# A nanobody against a BON domain, one substitution at a time

The target was a BON domain-containing protein from a Planctomycetales bacterium, and the sequence used may represent a single domain of it.

Target sequence: MTTHTDDAQSANLVRQTIDGSQLQAWSRAIDVKCEQGTATLRGTLPSYYYKQLLQTLIRDLPGIKRVDNFVEVRTK

The site spanned two helices and their neighbouring loops, mixing polar side chains with small hydrophobic patches. The binder was a nanobody, a single antibody domain whose framework carries three variable loops, CDR1 to CDR3.

Starting nanobody sequence: QVQLQESGGGLVQPGGSLRLSCAASGTSSSIGVMGWYRQAPGKERELVASITSTDITTYAESVEGRFTISRDNVKNTLYLQMNSLKPEDTAMYYCRDYVRQSWGQGTQVTVSS

Co-folded model of the target and the binder:
Amino acid sequence: MTTHTDDAQSANLVRQTIDGSQLQAWSRAIDVKCEQGTATLRGTLPSYYYKQLLQTLIRDLPGIKRVDNFVEVRTK
Amino acid sequence: QVQLQESGGGLVQPGGSLRLSCAASGTSSSIGVMGWYRQAPGKERELVASITSTDITTYAESVEGRFTISRDNVKNTLYLQMNSLKPEDTAMYYCRDYVRQSWGQGTQVTVSS
């Protein structure tokens, strides 16, 4: 039996997971939208390591079926 | 890295209650976004309940009204209060820390007369 998690609840889960992680320092540089189980991520991170970490943190959260990770990497 | 240890499982009769605990160690930070999962023999692991850093909870339909997830941030411990237990609740129960991507080793719950 699966739970029902709406888009607002999913966005809250994503945001709180970012804020509690190693990505906290860049939290306000990451824009999150959740629609029908799809988390769309935009913004800027300083490395591909952090971009991959972001996707790893989010992909298994309740209510997330797909991650569209459009975050740009800027090393400067 | 965080280490998660579940406890409180056991054998219980239908209609009984158990309280599971998940103690987090190996970190100075409070536990945040957490979940309980279960896996019965021959079945896939399924979400039972989750809790956010602001105490917003989600429950599987099969357990809603019977189970309660909670957290003690002083003890860095996640709980699952299980009431009105049924044979179909029999499973290995696992604690999940989403932020640190960690699983516990599990505690067995068996509901049988």

Residues are numbered sequentially along each chain, without an antibody numbering scheme. At the start, CDR2 lay against the target's first helix: binder Ser53 and Thr54 hydrogen-bonded to target Gln16, binder Thr58 hydrogen-bonded to target Gln9, and binder Thr52 rested on target Leu13. Val33 of CDR1 also leaned on target Gln16.

In CDR3, Arg96 formed a salt bridge with target Asp60, Tyr98 covered target Leu61 and Pro62, Val99 met target Thr17, Gly20 and Ser21, and Gln101 lay against target Leu57. Framework Leu47 contacted target Thr3 and Pro62.

Each trial altered the best design so far, called the reference, and was compared with it. All structures and binding changes described here came from computational prediction, and none was observed experimentally.

## Trial 1: I56V

Our calculations indicated that I56V was roughly neutral toward complex formation with the target. Ile56 in CDR2 had only grazed target Gln9 and Asn12, whereas valine, one carbon smaller, settled against Gln9. The closer contact brought no clear advantage, and the starting design remained the reference.

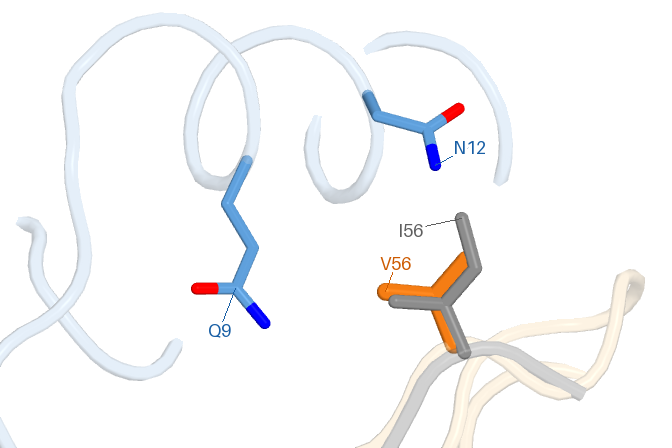
I56V beside target Gln9 and Asn12, with the old side chain in gray, the new one in orange and target residues in blue. Here and below, any dashes link polar atoms that lie close in one sampled model; the text counts only contacts that most of the models share.

## Trial 2: R96K

The R96K variant's predicted affinity stayed about level with the reference. Lysine preserved the positive charge at this CDR3 position and the salt bridge to target Asp60, which may explain the tolerance. Elsewhere, binder Thr58 lost its hydrogen bond to target Gln9. The substitution was not kept.

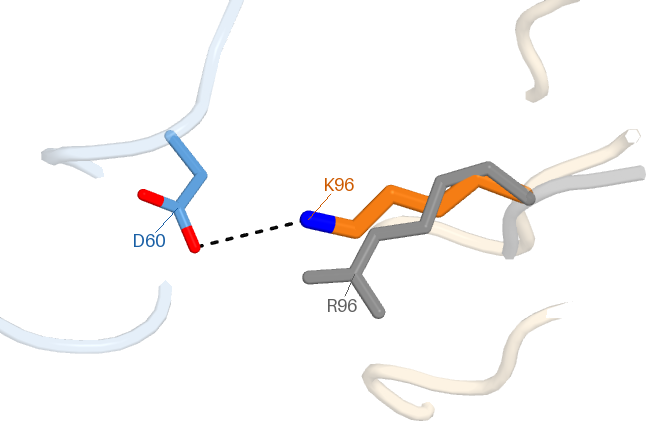
R96K shown with target Asp60.

## Trial 3: T54D

Predicted affinity for the T54D variant stayed about the same. Thr54 in CDR2 had hydrogen-bonded to target Gln16 through both backbone and side chain. Aspartate still bonded to Gln16, but the backbone bond disappeared, as did the bond from binder Thr58 to target Gln9. The reference was unchanged.

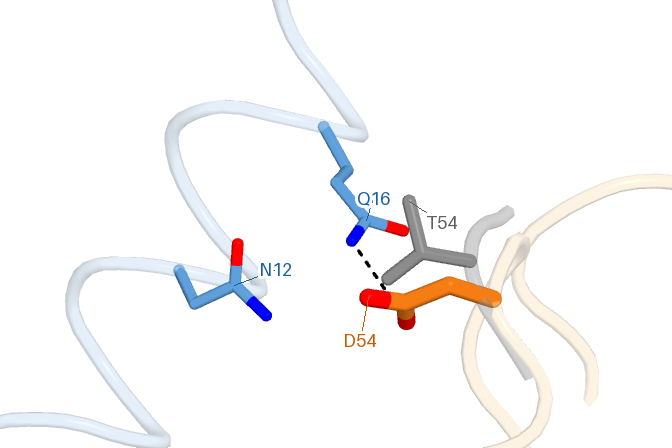
T54D near target Asn12 and Gln16.

## Trial 4: T58M

Our calculations indicated that T58M made little difference to complex formation. Lacking threonine's hydroxyl, methionine at this CDR2 position lay against target Gln9 instead of hydrogen-bonding to it. An exposed hydrogen bond competes with water and often contributes little, which may have been the case here. Thr58 was retained.

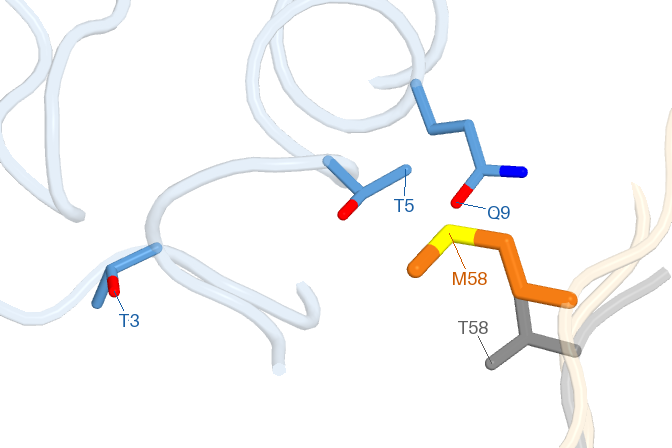
T58M with target Thr3, Thr5 and Gln9.

## Trial 5: S50F

The S50F variant's modelled affinity sank below the reference. Ser50 in CDR2 had lightly brushed target Pro62, and with phenylalanine there, no reliable binding arrangement emerged. A light contact need not imply spare room, and the ring was probably too large for the space. Serine stayed.

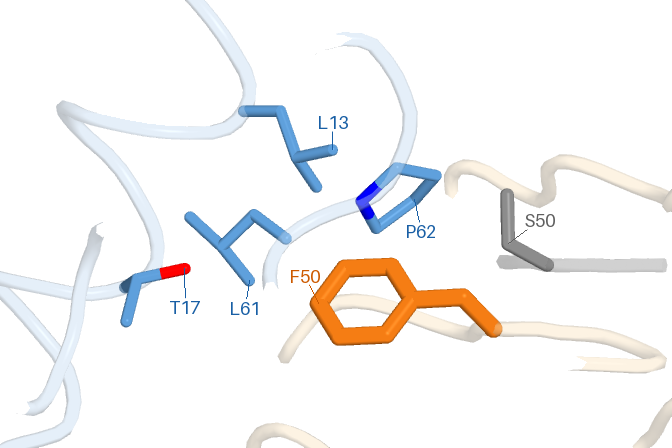
S50F among target Leu13, Thr17, Leu61 and Pro62.

## Trial 6: T52Y

Predicted affinity for the T52Y variant went down. Thr52 in CDR2 had sat directly on target Leu13, and the tyrosine variant could not be placed on the target with confidence. A large aromatic side chain plausibly crowded the first helix. The substitution was discarded.

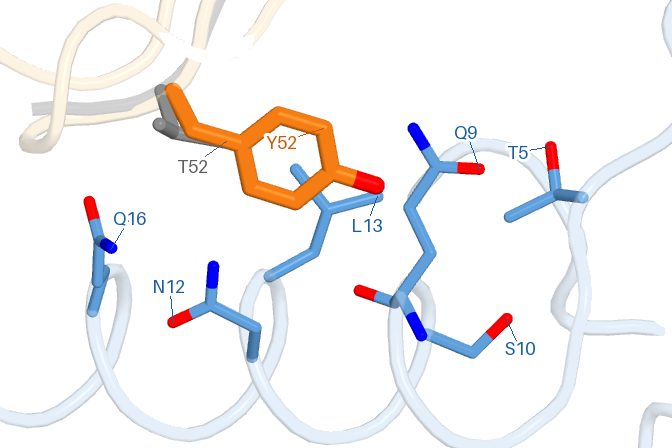
T52Y laid onto the earlier design's pose, near target Gln9, Asn12, Leu13 and Gln16.

## Trial 7: Y59R

Our calculations indicated that Y59R was about neutral toward complex formation. Tyr59 in CDR2 had skimmed target Thr3, and arginine made similarly faint contact with target Thr3 and His4. The new charge found no salt-bridge partner, and binder Thr58 again lost its bond to target Gln9. The reference kept tyrosine.

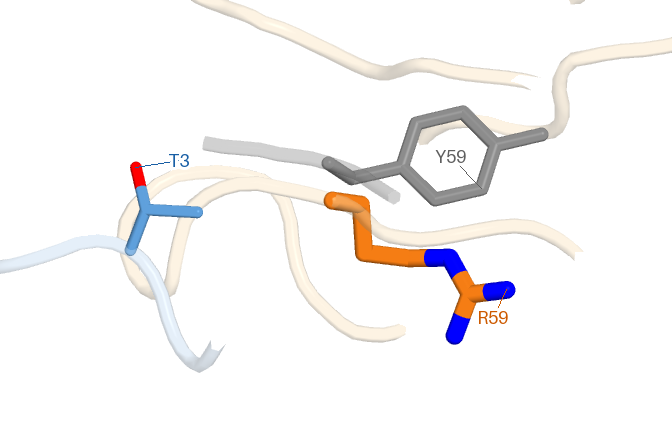
Y59R beside target Thr3.

## Trial 8: R96W

The R96W variant's computed affinity fell below the reference. Tryptophan could not reproduce the salt bridge from CDR3 to target Asp60, and the complex had no dependable predicted geometry. Since lysine had been tolerated, the cause could have been lost charge, rigid bulk or both. Arg96 remained.

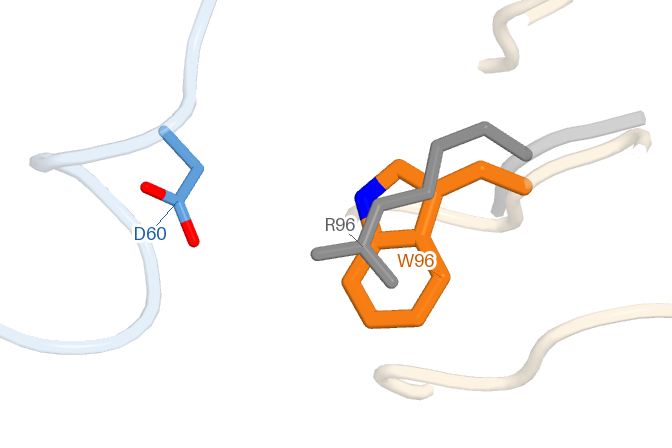
R96W shown with target Asp60.

## Trial 9: T52G

Predicted affinity for the T52G variant went up. Glycine gave up threonine's packing on target Leu13 and only grazed Leu13 and Gln16, but its CDR2 neighbours gained contacts: Ser53 now nestled against target Gln16, and Ile56 against target Gln9. Removing the side chain may have let the loop fit the helix more closely.

The gain came despite the loss of binder Thr54's backbone bond to target Gln16, binder Thr58's bond to target Gln9 and binder Arg96's salt bridge to target Asp60. Evidently none was indispensable. The T52G variant became the reference.

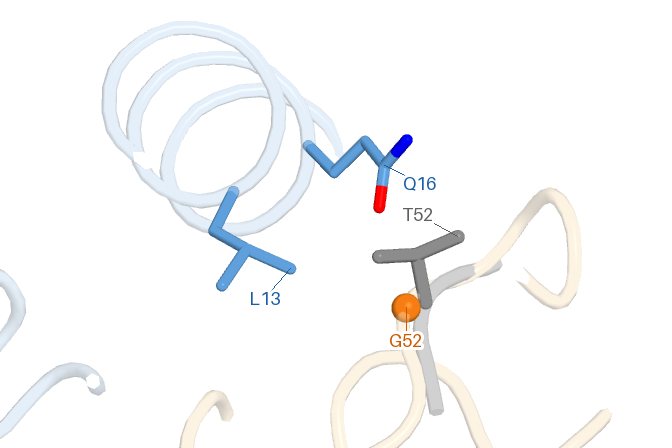
T52G next to target Leu13 and Gln16.

## Trial 10: S53L and Y59H

Our calculations indicated that S53L with Y59H, both in CDR2, disfavored complex formation. Leucine preserved serine's backbone hydrogen bond and packing with target Gln16. Histidine kept tyrosine's faint contacts with target Thr2 and Thr3 but no longer reached target His4. These small differences did not explain the decline, and neither substitution could be blamed alone. Both were dropped.

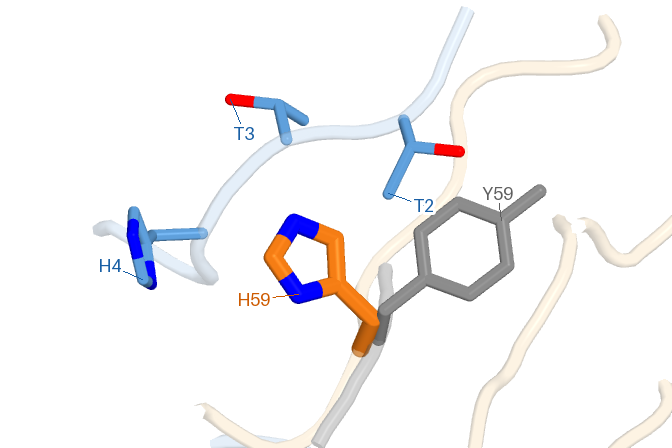
Y59H with target Thr2, Thr3 and His4.

## Trial 11: Y98F

The Y98F variant's predicted affinity sank far below the reference. Tyr98 in CDR3 had covered target Leu61 and Pro62, yet phenylalanine gave no convincing complex. The two residues differ only by a hydroxyl, so that group appeared important, although the packing contacts did not reveal why. Tyrosine was retained.

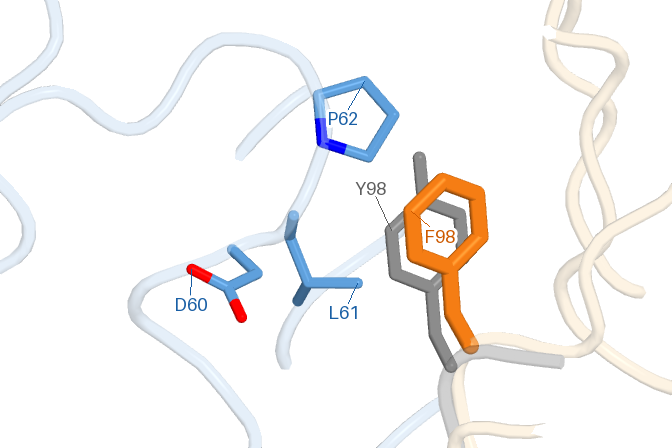
Y98F beside target Asp60, Leu61 and Pro62.

## Trial 12: Y98R

Predicted affinity for the Y98R variant went down sharply. Although target Asp60 offered a negative charge nearby, the variant found no well-defined position on the target. A flexible, charged side chain was probably a poor replacement over hydrophobic target Leu61 and Pro62. Together with Y98F, this suggested a need for both ring and hydroxyl, and binder Tyr98 stayed.

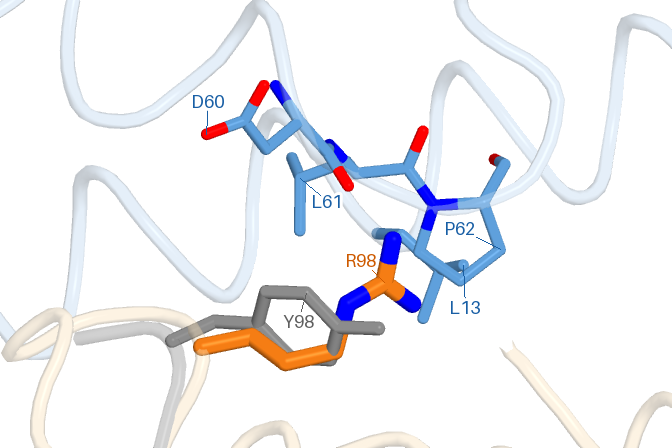
Y98R laid onto the earlier design's pose, with target Leu13, Asp60, Leu61 and Pro62.

## Trial 13: I56V and R100N

Our calculations indicated that I56V with R100N favored complex formation. Valine in CDR2 rested on target Gln9 as isoleucine had, while neither arginine nor asparagine at CDR3 position 100 made a lasting target contact. The contacts therefore left the gain unexplained.

I56V alone had been neutral, but that was before the binder carried Gly52, so the credit could not simply go to R100N. Both substitutions entered the reference.

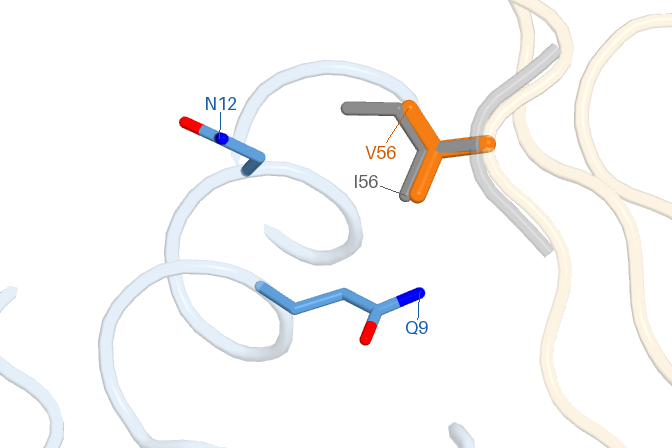
I56V near target Gln9 and Asn12.

## Trial 14: S53N

The S53N variant's modelled affinity dropped far below the reference. Ser53 in CDR2 had lain against target Gln16 and made a backbone hydrogen bond to it, but with asparagine the binding geometry became uncertain. Even a backbone bond depends on the side chain fitting. A need for a small residue would suit both this result and the trial containing S53L. Serine was kept.

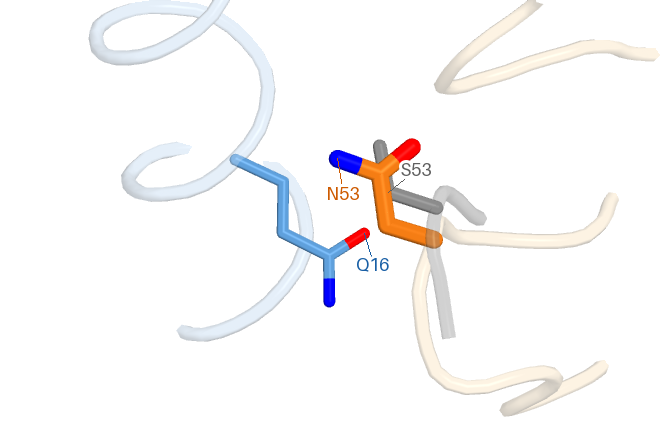
S53N beside target Gln16.

## Trial 15: V33G and T57A

Predicted affinity for the variant with V33G and T57A went down steeply. Val33 in CDR1 had supported target Gln16, whereas Thr57 in CDR2 had only brushed target Gln9. With both trimmed, no trustworthy complex emerged. Losing valine's packing seemed the likelier cause, but the substitutions were not tested separately. Neither was carried forward.

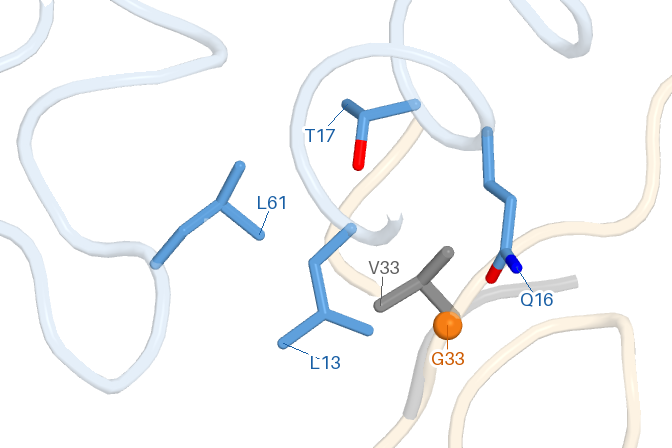
V33G laid onto the earlier design's pose, with target Leu13, Gln16, Thr17 and Leu61.

## Trial 16: T54D

Our calculations indicated that T54D favored complex formation with the target. In this reference, binder Thr54 hydrogen-bonded only to target Gln16, while aspartate bonded to both target Asn12 and Gln16. A carboxylate has two accepting oxygens, well suited to amides one helical turn apart.

The same substitution had been neutral in trial 3. The intervening changes may have positioned CDR2 to reach target Asn12, and the backbone bond sacrificed in that trial was already gone. Asp54 joined the reference.

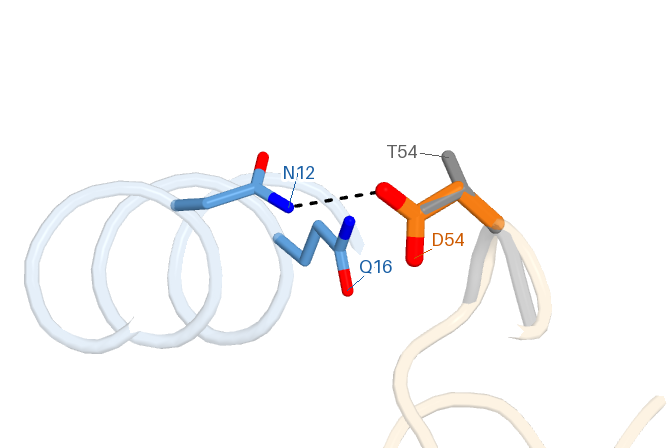
T54D with target Asn12 and Gln16.

## Trial 17: G52K

The G52K variant's computed affinity sank far below the reference. Binder Gly52 had been just within reach of target Leu13 and Gln16, and lysine left the nanobody without a reliable placement. Its long, charged side chain probably obstructed the approach of CDR2 to the helix. Glycine remained.

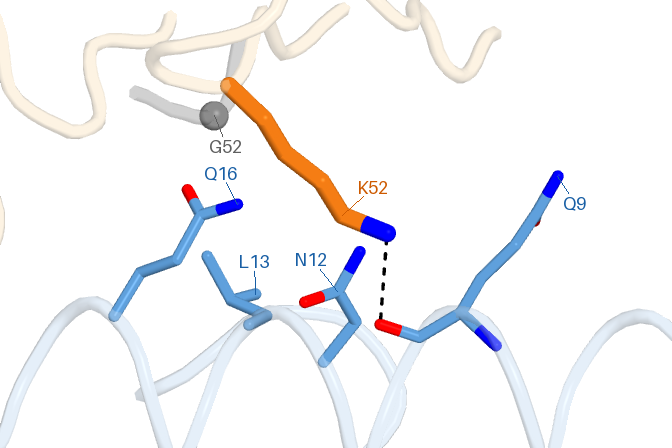
G52K among target Gln9, Asn12, Leu13 and Gln16.

## Trial 18: Q101V

Predicted affinity for the Q101V variant stayed about the same. Gln101 in CDR3 had lain across target Thr56 and Leu57, while the shorter valine reached only Thr56. Elsewhere, framework Glu46 gained contact with target Met1. The changes may have offset each other, or both may have mattered little. The substitution was not adopted.

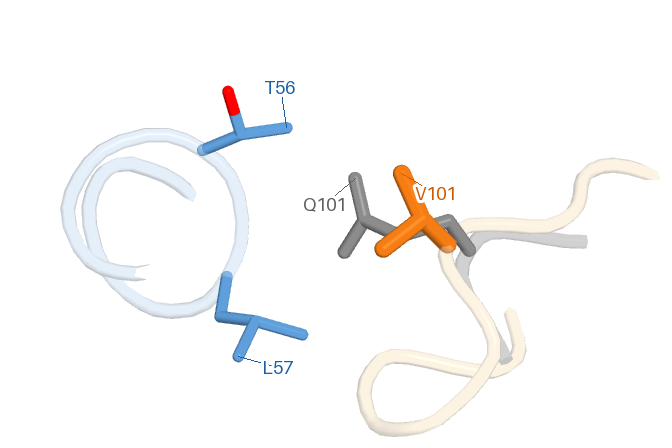
Q101V beside target Thr56 and Leu57.

## Trial 19: G52Y

Our calculations indicated that G52Y strongly disfavored complex formation. Where glycine had lightly met target Leu13 and Gln16, tyrosine again yielded no credible bound arrangement. Limited room at binder position 52 would account for the whole series, in which glycine outperformed threonine and both large residues fared badly. The reference was unchanged.

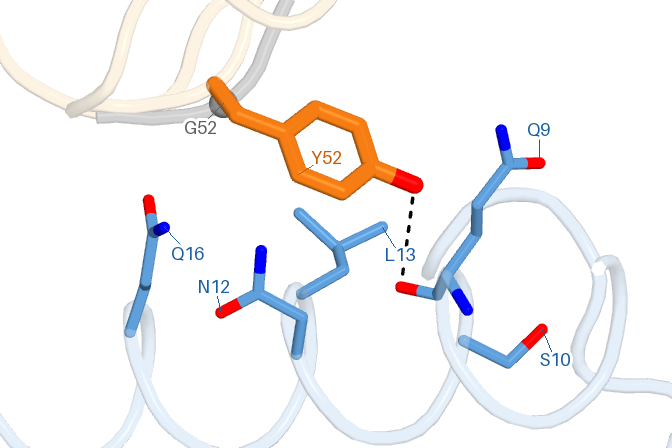
G52Y laid onto the earlier design's pose, near target Gln9, Asn12, Leu13 and Gln16.

## The final design and what the predictions favored

The best design was the reference established in trial 16, carrying T52G, T54D, I56V and R100N. Its predicted binding was far better than that of the starting nanobody, and its interface was modelled with confidence.

Final nanobody sequence: QVQLQESGGGLVQPGGSLRLSCAASGTSSSIGVMGWYRQAPGKERELVASIGSDDVTTYAESVEGRFTISRDNVKNTLYLQMNSLKPEDTAMYYCRDYVNQSWGQGTQVTVSS

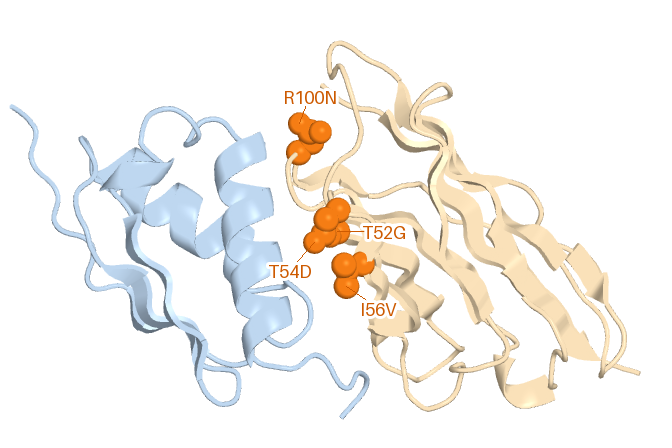
The whole final complex, with the target in pale blue, the binder in pale orange and side chains that differ from the start as orange spheres.

Along the target's first helix, the predictions favored compact binder side chains gathered around target Gln16. Binder Val33 and Ser53 packed against it, Ser53 added a backbone hydrogen bond, and Gly52 apparently made room. In that setting, binder Asp54 bonded to target Asn12 and Gln16. Binder Val56 rested on target Gln9, though its benefit appeared only together with Asn100.

Over target Asp60, Leu61 and Pro62, the predictions favored tyrosine at binder position 98, where even phenylalanine fell far short. Binder Val99 and Gln101 extended the CDR3 packing, binder Leu47 and Ser50 met target Pro62, and framework Glu61 hydrogen-bonded to target His4. Binder positions 58, 59 and 101 each tolerated a quite different side chain, and position 96 accepted lysine.

The changes to avoid, according to the predictions, were bulk at binder positions 50 and 52, enlargement of Ser53, tryptophan at 96, replacement of Tyr98, and trimming Val33 and Thr57 together. Overall, they favored a close-fitting CDR2 with hydrogen-bond partners for the helix's amides, alongside a CDR3 tyrosine on the target's leucine and proline patch.